Substitutions in a nanobody designed against ApaG

The starting design is a nanobody (VHH) that rests its CDR1 and CDR3 loops against a largely β-strand face of the Co2+/Mg2+ efflux protein ApaG from Marinagarivorans algicola. All structures and binding effects described here are computed predictions, not laboratory measurements.

Target sequence: MSDPTSAKDETTALSQAVTVSVQTRFLAEQSQPRANRFVYSYEITISNNSLVPVQLLHRHWLITEEADAPHPPSTQKVDGPGVIGQQPVIQPQQHYRYASGAVITTPIGTMTGHYDMQTLEGLSFKVSIPTFALIQAHKLH

Starting nanobody: QVQLVESGGGLVQVGGSLRLSCVVSGSIIDIFTMGWYRQAPGKRREMVADITSDDNTNYAGSVKGRFTISRDNAKKTSYLQMNNVKPEDTGVYYCRLALIRDYWGQGTQVTVSS

Backbone model:
Amino acid sequence: MSDPTSAKDETTALSQAVTVSVQTRFLAEQSQPRANRFVYSYEITISNNSLVPVQLLHRHWLITEEADAPHPPSTQKVDGPGVIGQQPVIQPQQHYRYASGAVITTPIGTMTGHYDMQTLEGLSFKVSIPTFALIQAHKLH
Amino acid sequence: QVQLVESGGGLVQVGGSLRLSCVVSGSIIDIFTMGWYRQAPGKRREMVADITSDDNTNYAGSVKGRFTISRDNAKKTSYLQMNNVKPEDTGVYYCRLALIRDYWGQGTQVTVSS
């Protein structure tokens, strides 16, 4: 039975030691702008900089589509077990990389969220995903 | 609106073969993970096989060596080749496309008879 204060210190340290980076790409060949379909891939790298193995259990996403008249802005939540059907165990000082995609109905959106993670001994913690844009490269300045 | 439609299910004798197909309507297949799951009556839906964007495959231990997952990106279709089927392979087979959210088909029934 863990001390509540000690467990909180451990989860805070784990949440800070597991980092997430994201690369995105607009998929022009998969998109149909005239039909309001904008497809992006994202590649996630999850780096375990702690000293213990950690397992990804659930993903939680918030996707925001910016307004593009006559379309209003929208927000949706996506929650589910694992990523791409997997709940990887990431060894200390190693990383896990995966690619997936999102379909939005306006040219520009954002994604943010977190992963629910757990040590092999059962200590649960969250890992934040940095907010990133779904935007075509030529529109960045 | 991504829709998945399974086909190819039916009755098959023990030791026989069956090929399931899953057609993805819409424009997205070739860069994402696809999978096949099954559910027997009274049991939880379980993974059977998946194939990642770089064509790596994973199989449940109970089907390894007997089932093969593949896909044809031009036809936007995933296949599950089921060989040497056993009674425990009976169930509803579901196709899954793993994007930010999971998309599932309606399922196709496979019944293995003796």

Numbering is sequential along each chain and follows no antibody scheme. In CDR3, Ile100 sits among the target's Tyr42, Trp61, Ile63, Val78, Ala102 and Met111, while its backbone hydrogen-bonds to target Arg59 and Gly101. Binder Arg101 hydrogen-bonds to target Gln76, and binder Asp102 forms a salt bridge with Arg59. CDR1 lies across the target's Leu27, Gln30, Ser100 and Gly101, and binder Thr33 and Ala98 meet target Ile84. Each round makes substitutions in the nanobody and is compared with the working design, the best up to that point.

Round 1. The CDR1 substitutions p.Asp30Ile and p.Phe32Leu replace an aspartate with no lasting target contact and a ring that lies on target Ser100 and Gly101. Predicted affinity is lower, and the starting design stays. The variant cannot be placed reliably on the target, so neither substitution can be singled out.

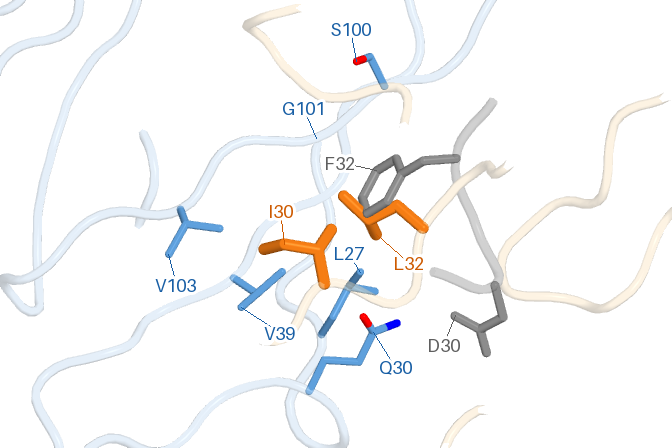
Substitutions p.Asp30Ile and p.Phe32Leu near target Gln30, Ser100 and Gly101, with old side chains gray, new ones orange and target residues blue. Here and below, any dashes link polar atoms that lie close in one sampled model; the text goes by what most predictions agree on, which may be fewer bonds.

Round 2. In CDR1, p.Ser27Asp replaces a serine that only grazes target Gln30 and Arg37. The substitution is predicted to be helpful and enters the working design. Asp27 forms a salt bridge with Arg37, and the pose shifts. Binder Ile29 settles on target Val39 and Gly101, and the backbone of binder Asp30 hydrogen-bonds to target Gln30. Binder Phe32 leaves target Ser100 and Gly101, and binder Ile100 loses target Tyr42. The charge pair probably anchors CDR1 in its new position.

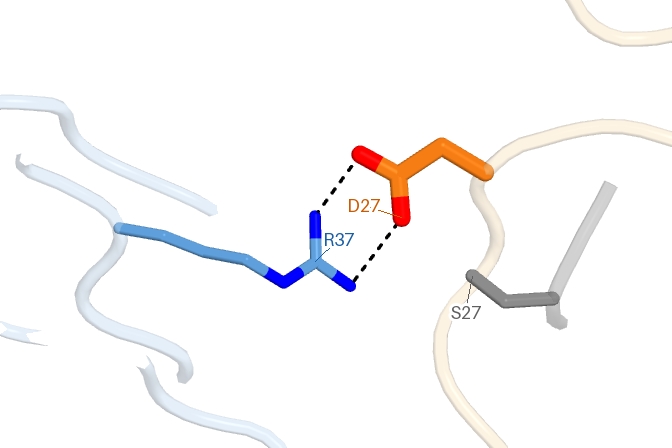
Substitution p.Ser27Asp with target Arg37, the old binder laid onto the new pose.

Round 3. Here p.Thr52Ile in CDR2 accompanies p.Ala98Glu in CDR3. Thr52 brushes target Ile84, and Ala98 rests against it. Predicted affinity is much lower, and both are dropped. No dependable pose emerges. Crowding near Ile84 is possible, but the two effects cannot be separated.

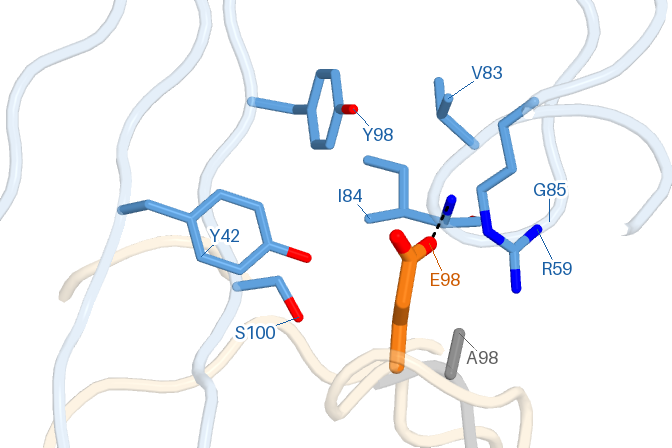
Substitution p.Ala98Glu near target Arg59, Val83, Ile84 and Gly85.

Round 4. The substitution p.Ala98Glu, at the Ile84 contact, is now paired with p.Asp54Phe, at a CDR2 position with no consistent target partner. The pair is predicted to be very harmful and is discarded. Placement is again uncertain. Suspicion falls on Glu98, which this round shares with the previous one, though it is not isolated here.

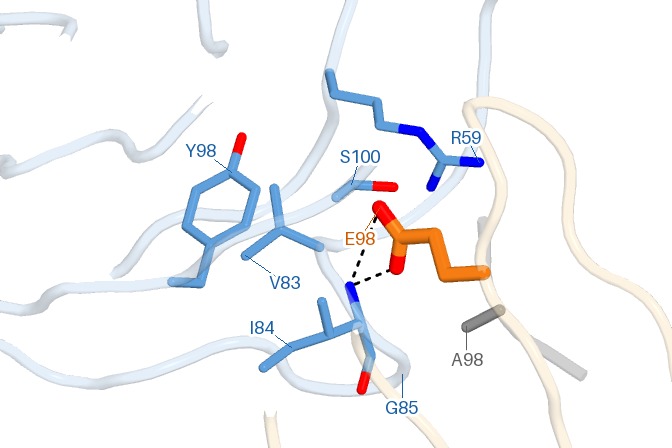
Substitution p.Ala98Glu beside target Arg59, Ile84 and Ser100.

Round 5. The substitutions are p.Thr33Ser in CDR1 and p.Leu99Met in CDR3. In the working design, Thr33 only skims target Ile84, and Leu99 lightly touches target Arg59 and Ser100. Predicted affinity is higher, so both are carried forward. Ser33 lies against Ile84 and hydrogen-bonds to its backbone, while Met99 remains as loosely engaged as the leucine. Losing threonine's methyl group may let the hydroxyl approach the target's main chain, although a contribution from Met99 is not excluded.

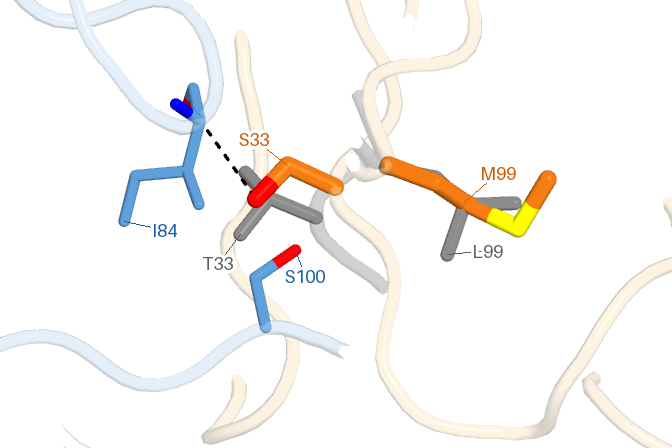
Substitutions p.Thr33Ser and p.Leu99Met with target Ile84 and Ser100.

Round 6. Two CDR1 isoleucines change through p.Ile28Thr and p.Ile31Gly. The backbone of Ile28 hydrogen-bonds to target Arg37, and Ile31 covers target Ser41, Ala99 and Ser100. Predicted affinity is far lower, leaving the working design unchanged. The variant has no trustworthy pose. Glycine removes a nonpolar side chain and loosens the loop, either of which could matter, as could Thr28.

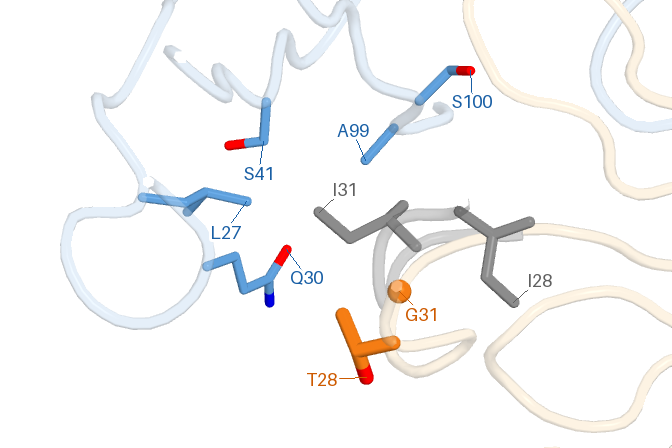
Substitutions p.Ile28Thr and p.Ile31Gly near target Leu27, Gln30, Ser41, Ala99 and Ser100.

Round 7. With p.Ile31Ser and p.Thr52Ser, serines replace the isoleucine on target Ser41, Ala99 and Ser100 and a threonine at the fringe of target Ile84 and Gln86. This combination is predicted to be strongly harmful and is not kept. Its placement is unresolved. Together with round 6, it suggests that binder position 31 needs nonpolar bulk, though both rounds include a second substitution.

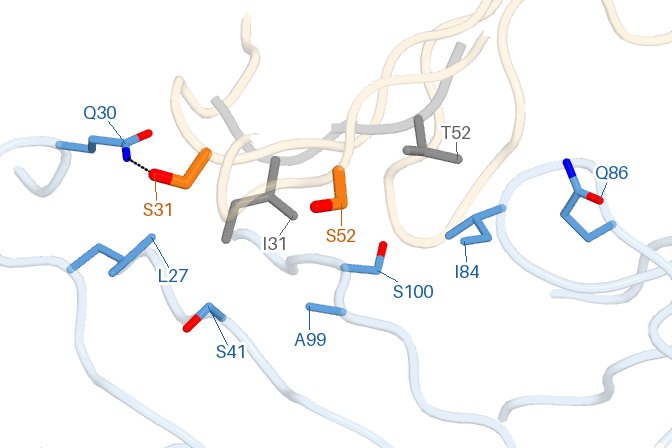
Substitutions p.Ile31Ser and p.Thr52Ser with target Ser41, Ile84, Gln86, Ala99 and Ser100.

Round 8. The reversion p.Ser33Thr is combined with p.Arg101Pro in CDR3. Ser33 bonds to the backbone of target Ile84, while Arg101 hydrogen-bonds to target Gln76 and lies along Val78. Predicted affinity is much lower, and both are rejected. Thr33 touches Ile84 without the hydrogen bond, and Pro101 meets target Val103 instead of arginine's partners. The pose shifts, and binder Asp27 trades its Arg37 salt bridge for a position near the like-charged target Glu29. Binder Phe32 gains target Ser41 and Ala99, but Ile28 and Ile29 lose target Arg37 and Val39. Proline's short, rigid ring may reshape CDR3 and so displace CDR1, adding to the cost at position 33.

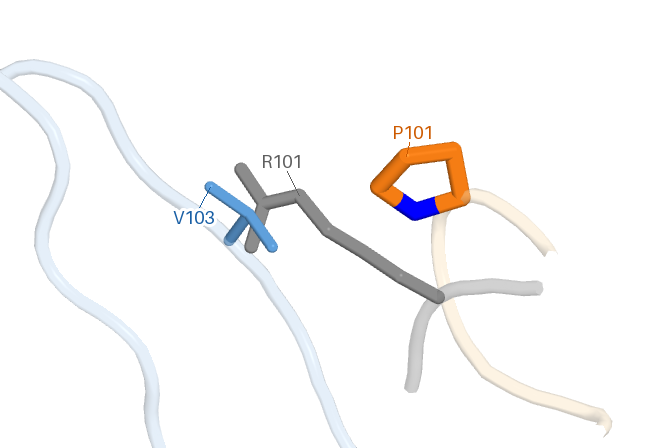
Substitution p.Arg101Pro with target Val103, the old binder laid onto the new pose.

Round 9. In CDR1, p.Asp27Ser and p.Asp30Ser replace the salt-bridge partner of target Arg37 and an aspartate that leans on target Gln30 and bonds to it through the backbone. The change is predicted to be harmful, so the aspartates stay. Each serine makes only glancing contact with Gln30. The missing salt bridge is a likely cause, in line with round 2, and the weakened contact at position 30 may add to it.

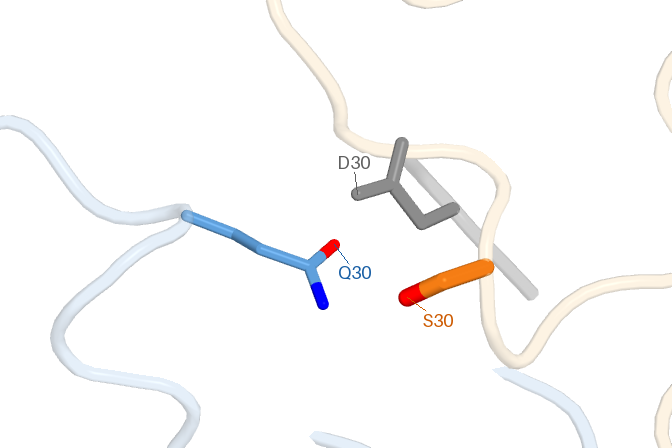
Substitution p.Asp30Ser with target Gln30.

Round 10. On its own, p.Ala98Glu replaces the methyl group resting on target Ile84. Predicted affinity is far lower, and alanine is retained. Yet Glu98 forms a salt bridge with target Arg59, touches Val83 and Ile84, and hydrogen-bonds to the backbone of Ile84 and Gly85. These contacts do not explain the outcome. Stripping water from a carboxylate and fitting it into an alanine-sized space may cost more than the bonds return. Glu98 alone could thus account for rounds 3 and 4.

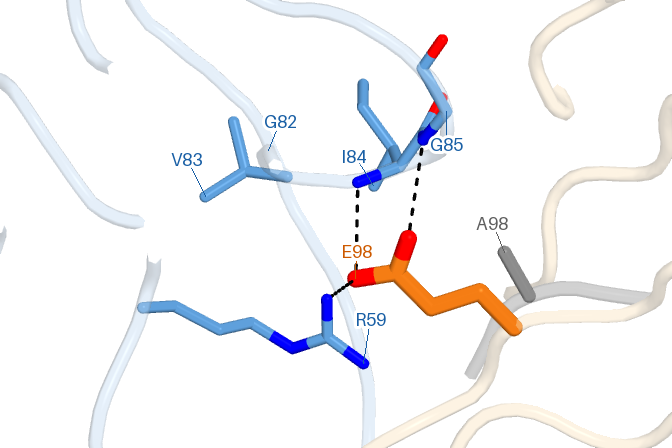
Substitution p.Ala98Glu with target Arg59, Val83, Ile84 and Gly85.

Round 11. The pair p.Ile28Trp and p.Arg101Ile alters the CDR1 residue whose backbone bonds to target Arg37 and the CDR3 residue that engages target Gln76 and Val78. It is predicted to be very harmful and is set aside. No reliable pose is found. Isoleucine, like proline, cannot make arginine's side-chain hydrogen bond, but the bulky tryptophan may also disturb CDR1.

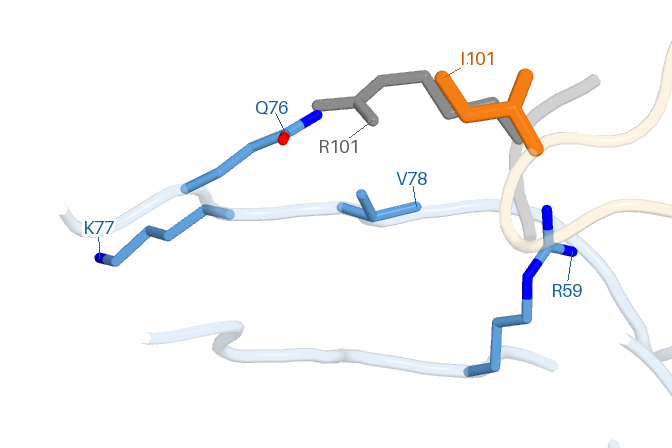
Substitution p.Arg101Ile near target Arg59, Gln76, Lys77 and Val78.

Round 12. Next, p.Ile31Gln changes the side chain on target Ser41, Ala99 and Ser100, and p.Asn58His changes a CDR2 residue just within reach of target Gln86. Predicted affinity is lower, and neither is adopted. Gln31 keeps Ser100, touches target Leu27 and hydrogen-bonds to target Gln30, but loses Ser41 and Ala99. His58 stays peripheral. The new bond probably fails to make up for isoleucine's nonpolar fit, consistent with the glycine and serine variants.

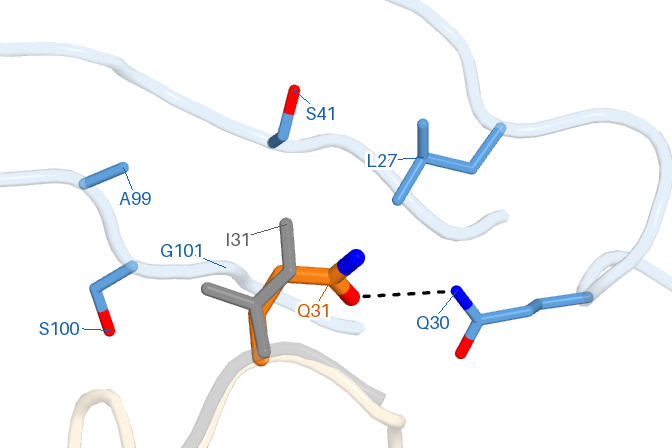
Substitution p.Ile31Gln with target Leu27, Gln30, Ser41, Ala99 and Ser100.

Round 13. In CDR2, p.Asp50Asn replaces an aspartate hydrogen-bonded to target Gln86, while in CDR3, p.Met99Ile replaces a methionine in slight contact with target Arg59 and Ser100. The pair is predicted to be helpful and joins the working design. Asn50 hydrogen-bonds to the backbone of target Ile84 and lies against Gly85, and the backbone of Ile99 bonds to target Ser100. Binder Ile28 loses its bond to Arg37, and binder Ile31 loses target Ala99. A neutral amide can donate a hydrogen bond where a carboxylate cannot, and β-branched isoleucine may steady an extended backbone. Either could underlie the gain.

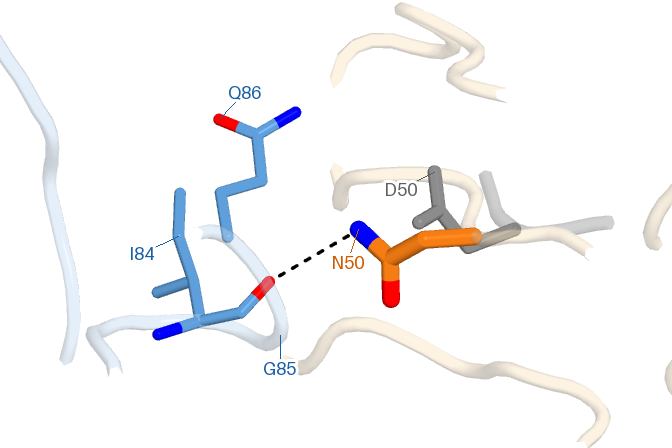
Substitution p.Asp50Asn with target Ile84, Gly85 and Gln86.

Round 14. The substitution p.Ala98Glu is applied to the updated working design, where Ala98 still rests on target Ile84. Predicted affinity is much lower, and Ala98 stays. Glu98 again pairs with target Arg59 and bonds to the Ile84 backbone. Binder Phe32 gains target Gly101 and binder Ile100 gains target Ala102, but binder Ile29 and Asp30 lose target Gly101 and Gln30. Accommodating glutamate may pull part of CDR1 away.

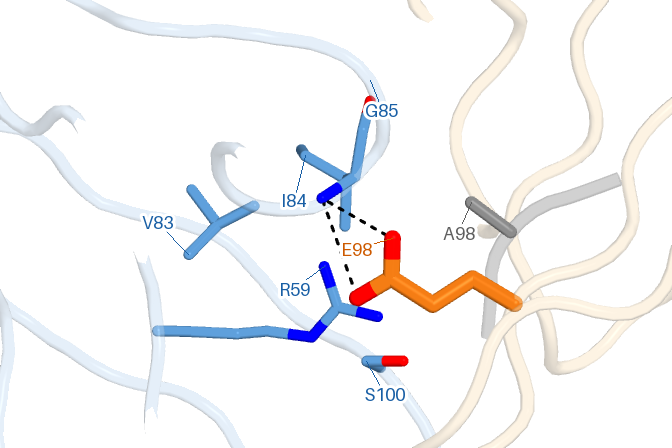
Substitution p.Ala98Glu among target Arg59, Val83, Ile84, Gly85 and Ser100.

Round 15. Here p.Asp27Ser replaces the partner of target Arg37, and p.Ile100Pro replaces the CDR3 side chain lodged against target Trp61, Ile63 and Val78. The result is predicted to be strongly harmful, and the working design stands. Ser27 merely grazes Arg37. Pro100 keeps the backbone bond to target Arg59 and touches Ile63, Ala102 and Met111, but no longer reaches Trp61 or Val78. Binder Ile29, Asp30 and Ile31 also lose interactions, and binder Arg96 nears the like-charged Arg59. Weakening both a charged anchor and a hydrophobic one probably explains the size of the loss.

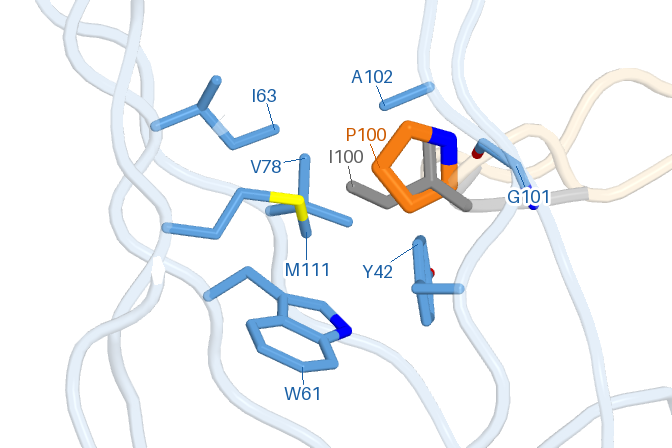
Substitution p.Ile100Pro with target Trp61, Ile63, Val78, Ala102 and Met111.

Round 16. The combination p.Asp54Phe and p.Ala98Glu returns on the current working design, in which Asp54 has no stable target contact and Ala98 meets Ile84. Predicted affinity is far lower, and both are discarded. Phe54 reaches target Glu43, Tyr98 and Ala99, while Glu98 bonds to target Arg59, Ile84 and Ser100. However, binder Ser33 and Ile99 lose their hydrogen bonds, binder Ile29 leaves target Gly101, and binder Arg96 approaches Arg59. Glutamate probably disrupts its neighbours, and the added aromatic contact does not rescue it.

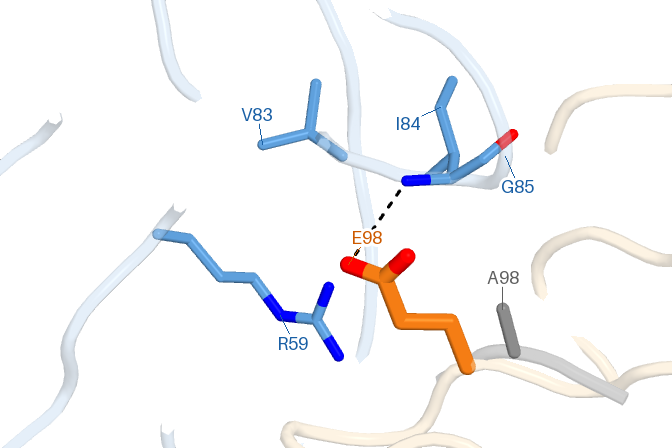
Substitution p.Ala98Glu against target Arg59, Val83, Ile84 and Gly85.

The best design overall comes from round 13 and differs from the start by p.Ser27Asp, p.Thr33Ser, p.Asp50Asn and p.Leu99Ile. Its predicted affinity is much higher than that of the starting design, and its interface is modelled with confidence.

Final nanobody: QVQLVESGGGLVQVGGSLRLSCVVSGDIIDIFSMGWYRQAPGKRREMVANITSDDNTNYAGSVKGRFTISRDNAKKTSYLQMNNVKPEDTGVYYCRLAIIRDYWGQGTQVTVSS

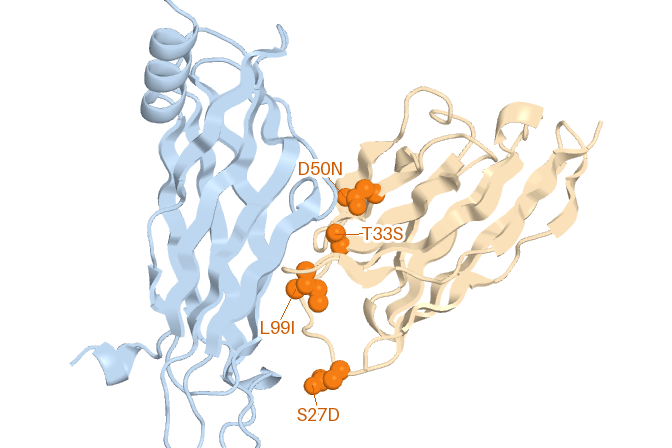
The whole final complex, with the target pale blue, the binder pale orange and side chains that differ from the start as orange spheres.

On this face of ApaG, the predictions favor a hydrophobic CDR3 anchor with polar support. Binder Ile100 fills the patch formed by target Trp61, Ile63 and Val78, flanked by Arg101 on target Gln76 and Asp102 on target Arg59. Binder Ile99 adds a backbone bond to target Ser100. In CDR1, they favor an acidic residue at position 27 facing target Arg37, with Ile29 on target Val39, Asp30 on target Gln30 and a nonpolar residue at position 31 on target Ser100. Around target Ile84, they favor compact, neutral side chains: Ser33 and Asn50 to bond to its backbone, and Ala98 to rest against it.

The clearest substitution to avoid is glutamate at binder position 98, which is predicted to be harmful even when it forms a salt bridge. On less direct evidence from paired substitutions, the predictions also disfavor glycine or polar residues at position 31, proline at position 100, and replacing Ile28 or Arg101.